Side-chain replacements in a minibinder against a Sulfoacidibacillus repressor

A helical proline, surrounded by largely nonpolar residues, marked the binding site on the target, a transcriptional repressor from Sulfoacidibacillus. The starting 77-residue minibinder covered this site with strands and loops.

Target: MDHWDAMEVLKDVNLRATPQRIAVLNVLKMLGQAHPTAEEIYVALKQEFPAISFATVYNTLKSFLDAGLLHELRFGDKASRYDLNTQAHHHLLCEVCGDLIDIYLPEVDVAQVLREHEFAMSGYHVEIRGVCKTCREHTLHKADTHL

Starting binder: RRRRVRAYALRFPKRDGSYYYNLMFADEDDEVIAMRTFDDEGAFARAFDAVVRRYLGQGGLATADEIDALFDEAARQ

This is the structural model for those sequences.
């Protein structure tokens, strides 16, 4: 029942709806919970779209970032991961292993702050950084054995 | 406003092992003028046969409205 219309998504941000852009959006929708890298998106597309190049995928993702359709999730020297802005959700990021966990928070009440600054909000995103349970337990065990 | 169009039929694997299907029509300027998506291979195959075959029989020229109407007809079976 969830209506997904990649043409409307592109129209809303004034991007021309090309087959390549629609294909990349569809892959992002299908793989979004895995937070894919550009290479993972390219591999998925190459099977069904043999003429597509990695450069086309990368430039398409860049145009989507510039248009506000994506979050880019960077972690040290590792390849960027991408997440569609299709619904309000937030993330926990483990700074040790790079695990990214989707979370849903109650709406934050910012109405007073917005009124005080006469600010027109278009959206917000919360990213909580820390260390996951597994990495915390591994760190504690390492400290014990070091001695 | 009839234009020569090209059909793109794509299949995307989902994480649960099933597939997502997409049938697009783009004009000579590589702009998509009509498309539909499907979770069911049977529905995709019927739409492909109904729309692509009819469209090819018309010499590859169509409007977005004509393609949308064919999609809607195929969905009603």
């Amino acid at each position: 029942m969830d209506h997904w219309d990649a043409m409307e998504v592109l129209k809303d941000v004034n991007l021309r709806a090309t087959p390549q852009r629609i294909a990349v959006l569809n892959v992002l929708k299908m793989l979004g919970q895995a937070h894919p890298t550009a290479e993972e998106i390219y591999v998925a597309l190459k099977q069904e779209f043999p003429a597509i190049s990695f450069a086309t995928v990368y430039n398409t993702l860049k145009s989507f970032l510039d248009a506000g359709l994506l979050h880019e999730l960077r972690f040290g020297d590792k390849a960027s991961r991408y997440d569609l802005n299709t619904q309000a959700h937030h993330h926990l990021l483990c700074e040790v292993c790079g695990d990214l966990i989707d979370i849903y928070l109650p709406e934050v009440d910012v109405a007073q702050v917005l009124r005080e600054h006469e600010f027109a909000m278009s959206g917000y995103h919360v990213e909580i950084r820390g260390v996951c349970k597994t990495c915390r337990e591994h760190t504690l065990h390492k400290a014990d054995t070091h001695l | 406003r009839r234009r020569r169009v090209r059909a793109y039929a794509l299949r995307f694997p989902k994480r649960d092992g099933s597939y997502y299907y997409n049938l697009m029509f783009a004009d000579e300027d590589d702009e998509v003028i009509a498309m539909r998506t499907f979770d069911d291979e049977g529905a995709f195959a019927r739409a492909f046969d109904a729309v692509v075959r009819r469209y090819l029989g018309q010499g590859g020229l169509a409007t977005a409205d004509e393609i949308d109407a064919l999609f809607d007809e195929a969905a009603r079976q």

All structures and effects on binding were computed with a model, and none was measured. Each candidate was compared with the parent, the best design up to that point. Replacements always refer to the binder.

1. E31M/V32M altered a binder loop in which E31 touched target R16, while V32 lay against M7, A17, T18, P19 and I22 and formed a backbone hydrogen bond with A17. The candidate came out far behind in the prediction. No reliable complex was obtained, possibly because the longer methionine did not fit the space around valine.

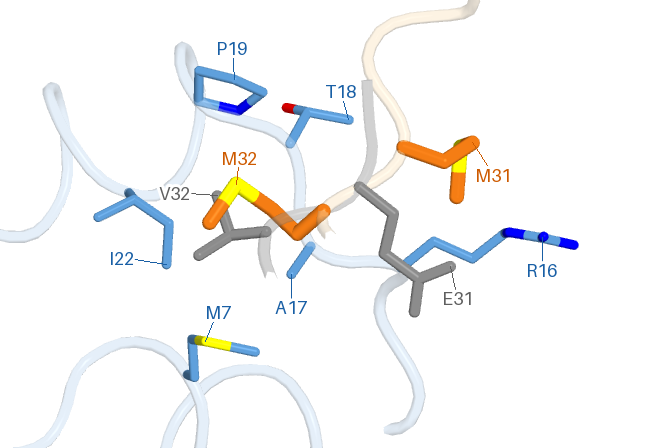
V32M/E31M near target R16, A17, P19 and I22, with old side chains gray, new ones orange and target residues blue. In every panel, a dashed line is a polar contact in that particular model; the discussion ignores those that don't recur across predictions.

2. Y8I/M24I/E31V/V32A changed the same loop pair, along with Y8, which touched target P19 and F49, and M24, which touched P19 and I22. The combination was computed to be strongly unfavorable, and its placement was uncertain. Reshaping several side chains around P19 may have spoiled their joint fit.

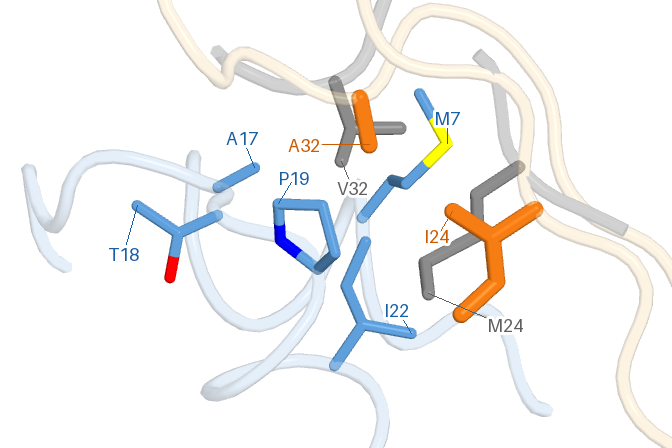
V32A and M24I beside target A17, P19 and I22.

3. N22L/M35Y replaced an asparagine hydrogen-bonded to target N26 and a methionine resting on A6, M7 and I22. This candidate was expected to be a stronger binder and became the parent. L22 lay against target A23, while Y35 kept the methionine's contacts and added hydrogen bonds to D5 and the A6 backbone. Tyrosine plausibly suited this edge by combining a nonpolar ring with a hydroxyl, although either replacement could have supplied the gain.

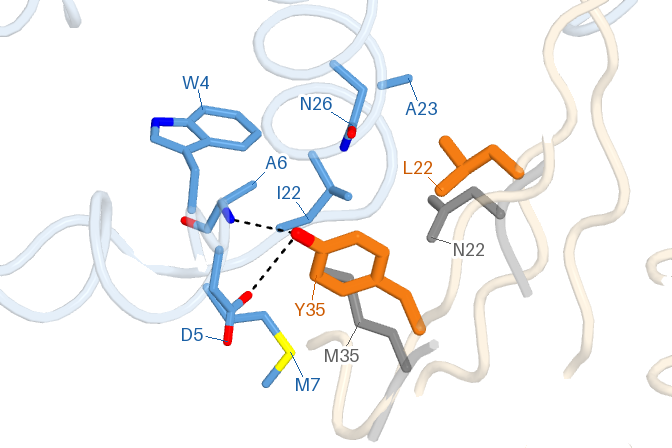
M35Y and N22L with target D5, A6, M7, I22, A23 and N26.

4. In L10H/F12W/A26K/E31K, the original L10 contacted target E48 and F49, and F12 contacted V27, M30 and L45. Binder A26 grazed P19, and E31 grazed R16 and A17. The set was predicted to be highly deleterious and gave no dependable binding geometry. Tryptophan may have been too bulky, or the lysines poorly suited to a proline and a positively charged arginine.

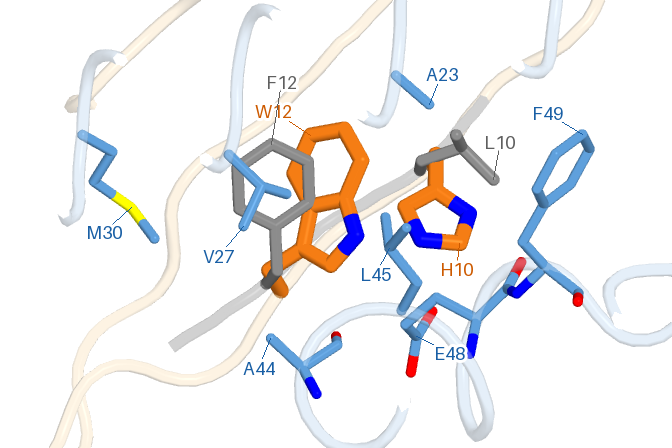
F12W and L10H laid onto the parent's pose, near target V27, M30, L45, E48 and F49.

5. L10P/K14R/L22Q/Y35M changed the residues facing target E48/F49, M30, A23 and the D5–M7 segment, respectively. The prediction was neutral, and the parent was kept. Q22 hydrogen-bonded to target N26, but P10 made no lasting contact, R14 only brushed M30, and M35 lacked the tyrosine's hydrogen bonds. Binder F12 shifted toward A23, and R15 bonded to the M30 backbone, so gains may have offset losses.

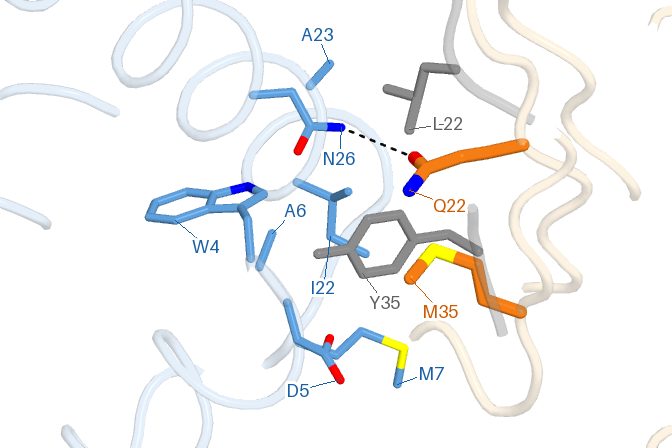
Y35M and L22Q with target D5, A6, M7, I22, A23 and N26.

6. Y8K/M24Q/A26L/D30N replaced residues that all bordered target P19, with Y8 also reaching F49 and M24 reaching I22. A much weaker binder was expected. The model could not place it reliably, perhaps because lysine and glutamine put polar groups against a nonpolar patch.

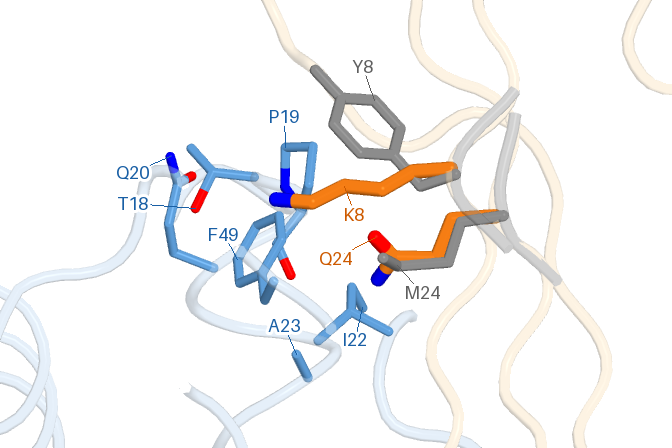
M24Q and Y8K laid onto the parent's pose, near target P19, I22 and F49.

7. F12M/M24Q exchanged the ring lying on target V27, M30 and L45 and the methionine covering P19 and I22. The pair was predicted to be harmful. M12 retained only L45, whereas Q24 kept its neighbors and hydrogen-bonded to the P19 backbone. That bond apparently could not make up for reduced nonpolar packing.

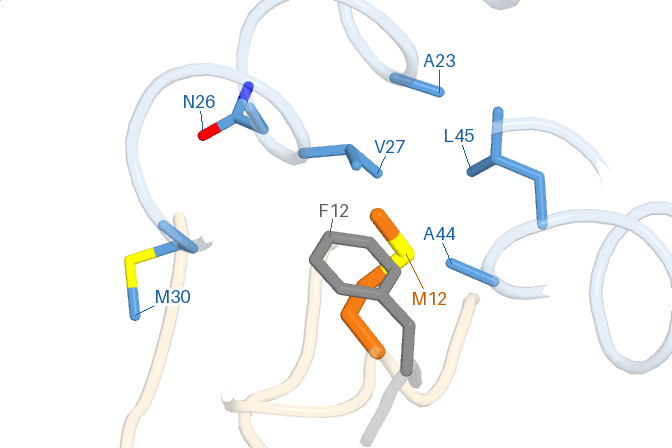
F12M among target V27, M30 and L45.

8. L22N/Y35S removed the leucine on target A23 and the tyrosine spanning D5, A6, M7 and I22. It came out behind the parent in the prediction. N22 recovered its hydrogen bond to target N26, but S35 touched only M7. Serine offered a hydroxyl but probably lacked the reach and surface of tyrosine.

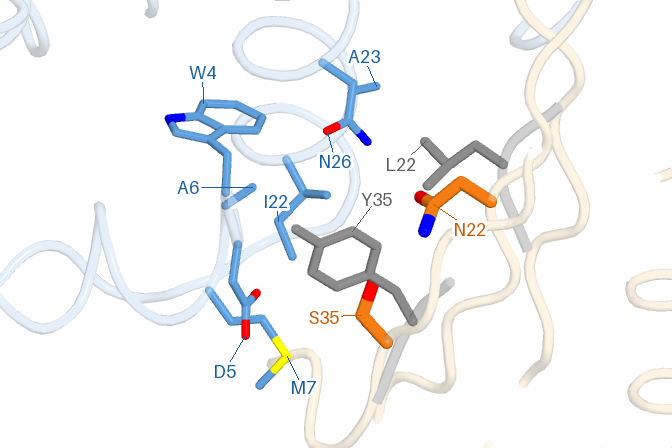
Y35S and L22N with target D5, A6, M7, I22, A23 and N26.

9. Y8G/L10M/K14A/Y35R altered contacts with target P19/F49, E48/F49, M30 and D5/A6/M7/I22, respectively. The computed effect was severely unfavorable, with no well-defined complex. Glycine removed a side chain and may have loosened its strand, while arginine brought charge near nonpolar residues, but neither was tested alone.

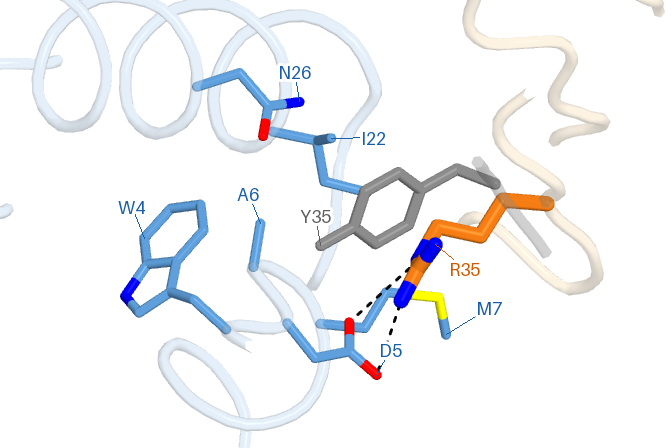
Y35R near target D5, A6, M7 and I22.

10. D30N/G42A/V51L/Y55W combined a change at a loop aspartate touching target P19 with changes at binder helix positions that had no persistent target contact. These were predicted to be harmless but no improvement, and were not carried forward. N30 stayed on P19 and formed a backbone hydrogen bond to target R16, which also gained a salt bridge from binder E31. The added polar contacts, probably exposed to water, seemed to contribute little.

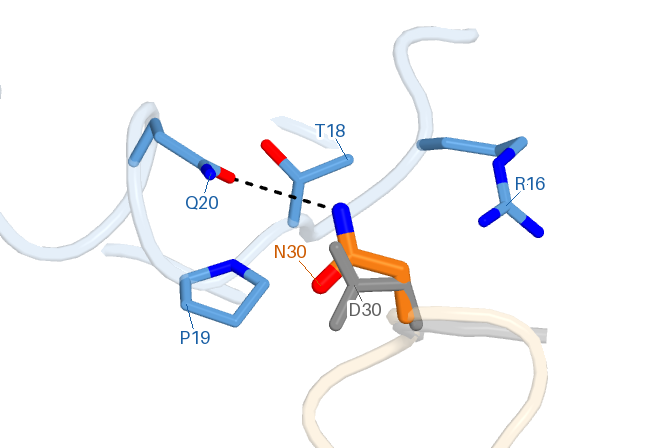
D30N beside target R16, T18 and P19.

11. L10Y/D29Y/V32F/A34V replaced L10 on target E48 and F49, D29 with its backbone bond to R16, V32 on A17, P19 and I22, and A34, which skimmed M7. The candidate fell far behind in the prediction and had no trustworthy pose. Every side chain grew, so crowding, particularly at position 32, was a plausible cause.

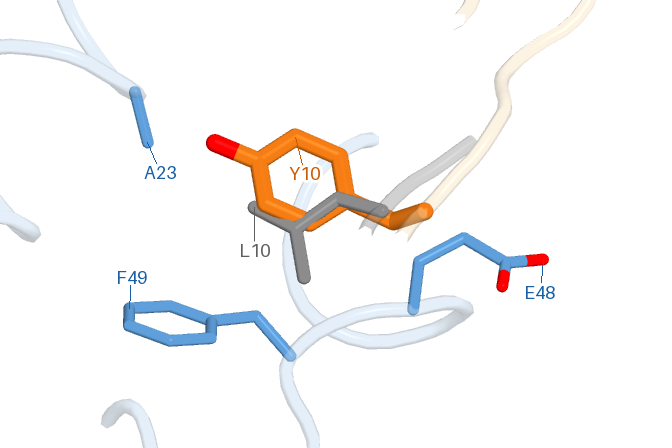
L10Y near target A23, E48 and F49.

12. P13F/M24L changed a proline lightly touching target M30 and A44 and the methionine on P19 and I22. Weaker binding was predicted. F13 only grazed target M30 and L31, and L24 kept the methionine's partners. The contacts did not explain the loss, though branched leucine may have fitted less closely.

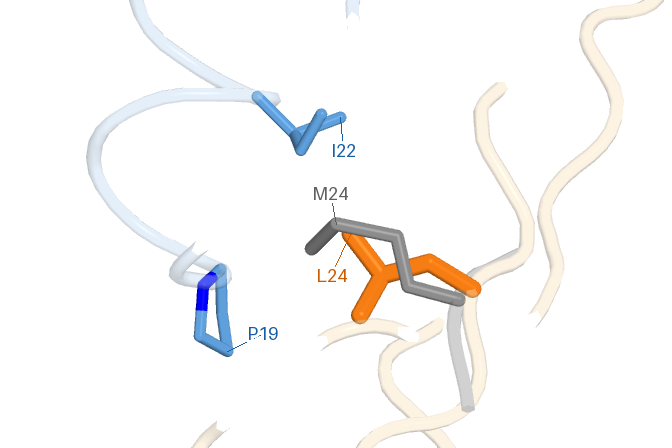
M24L against target P19 and I22.

13. Y8F/A26V/V32P/Y35F altered Y8, A26 and V32 around target P19, and Y35, whose hydrogen bonds went to D5 and A6. This set was computed to be very unfavorable, leaving the binder's position unresolved. Proline lacks a backbone NH and restricts loop shape, so it may have disrupted the pairing with target A17.

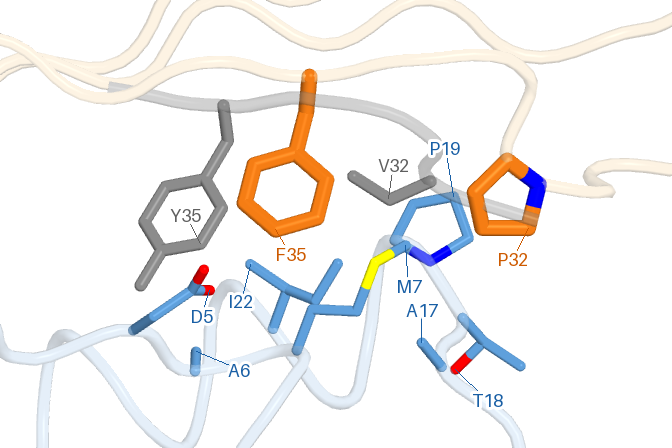
Y35F and V32P with target D5, A6, A17, P19 and I22.

14. L10P/P13E/K14R/T37A replaced L10 on target E48 and F49, K14 on M30, and P13 and T37, which lay at the fringes of M30/A44 and N26, respectively. The changes were predicted to be beneficial and defined the next parent. P10 and R14 kept their predecessors' partners, while E13 and A37 remained peripheral. Target E48 gained a backbone hydrogen bond from binder R11 and packing from F12, although binder Y35 lost its bond to D5. Moving the proline may have settled this strand against the target, since L10P/K14R had brought no net gain in candidate 5, where P13 remained and other residues differed.

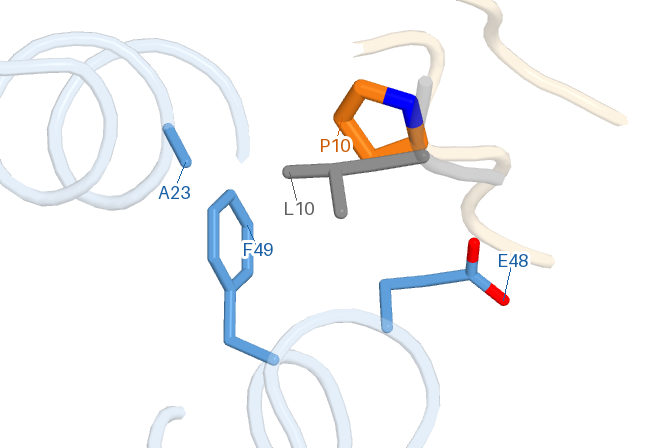
L10P near target A23, E48 and F49.

15. F12L/Y20A/D29E/Y35F changed F12, now contacting target V27, M30, A44, L45 and E48, and Y20, which bonded to N26 and lay on M30. It also changed D29 and Y35, hydrogen-bonded to target R16 and A6. The result was computed to be unfavorable. L12 touched N26, V27 and M30 but lost the A44–E48 stretch, and A20 hardly reached M30. E29 kept its backbone bond, whereas F35 packed without a hydrogen bond. Reduced coverage at position 12 and the missing hydroxyl at 35 were plausible causes.

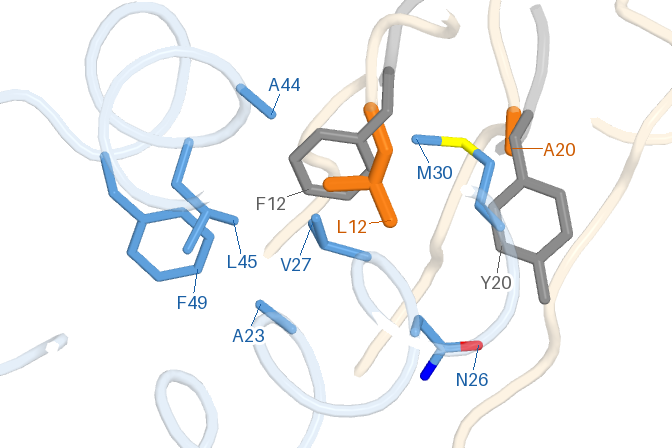
F12L and Y20A with target N26, V27, M30, A44 and L45.

16. Y8V/Y20T/D39N/F48Y replaced the tyrosines on target P19/F49 and N26/M30, plus two binder residues without lasting target contact. The candidate came out ahead in the prediction and was retained. V8 still touched P19 and F49, T20 only skimmed M30, and binder F12 extended to A23. Neither tyrosine was therefore essential here. Valine and threonine favor strands and may have steadied the sheet, but the contacts did not establish a cause.

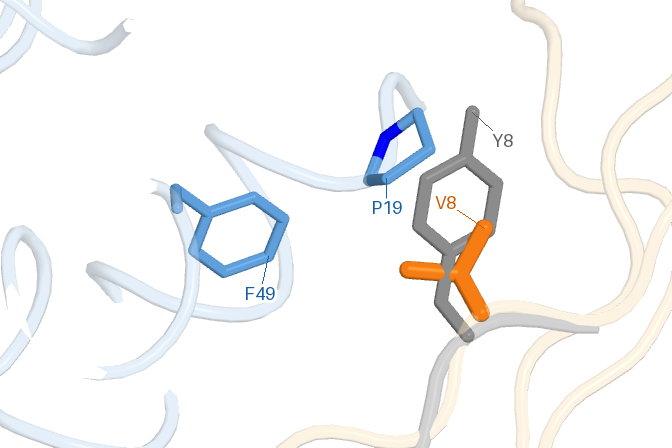
Y8V against target P19 and F49.

Candidate 16 was the best design overall, carrying the replacements from candidates 3, 14 and 16. Its interface was modelled with confidence, and it was predicted to bind far more strongly than the starting design.

Final binder: RRRRVRAVAPRFERRDGSYTYLLMFADEDDEVIAYRAFNDEGAFARAYDAVVRRYLGQGGLATADEIDALFDEAARQ

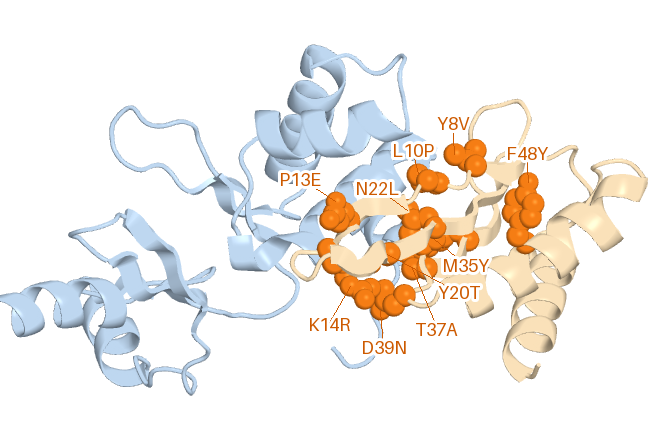
The final complex, with the target pale blue, the binder pale orange and side chains differing from the start as orange spheres.

The predictions favored close nonpolar cover of target P19 and I22, supplied by binder M24 and V32, with V8 and A26 also on P19. Backbone hydrogen bonds from binder positions 11, 29 and 32 reached target E48, R16 and A17. Phenylalanine was preferred at position 12, spanning the target from A23 to E48, and tyrosine at 35, packing on A6, M7 and I22 while bonding to the A6 backbone. Binder L22 on target A23/N26, P10 on E48/F49 and R14 on M30 completed the interface.

The predictions argued against replacing F12, M24 or V32, and against shrinking position 35 to serine. Every candidate that changed V32 lost its pose, and extra polar contacts alone did not ensure a gain. Because replacements were always tested in groups, these preferences for individual positions remained inferences.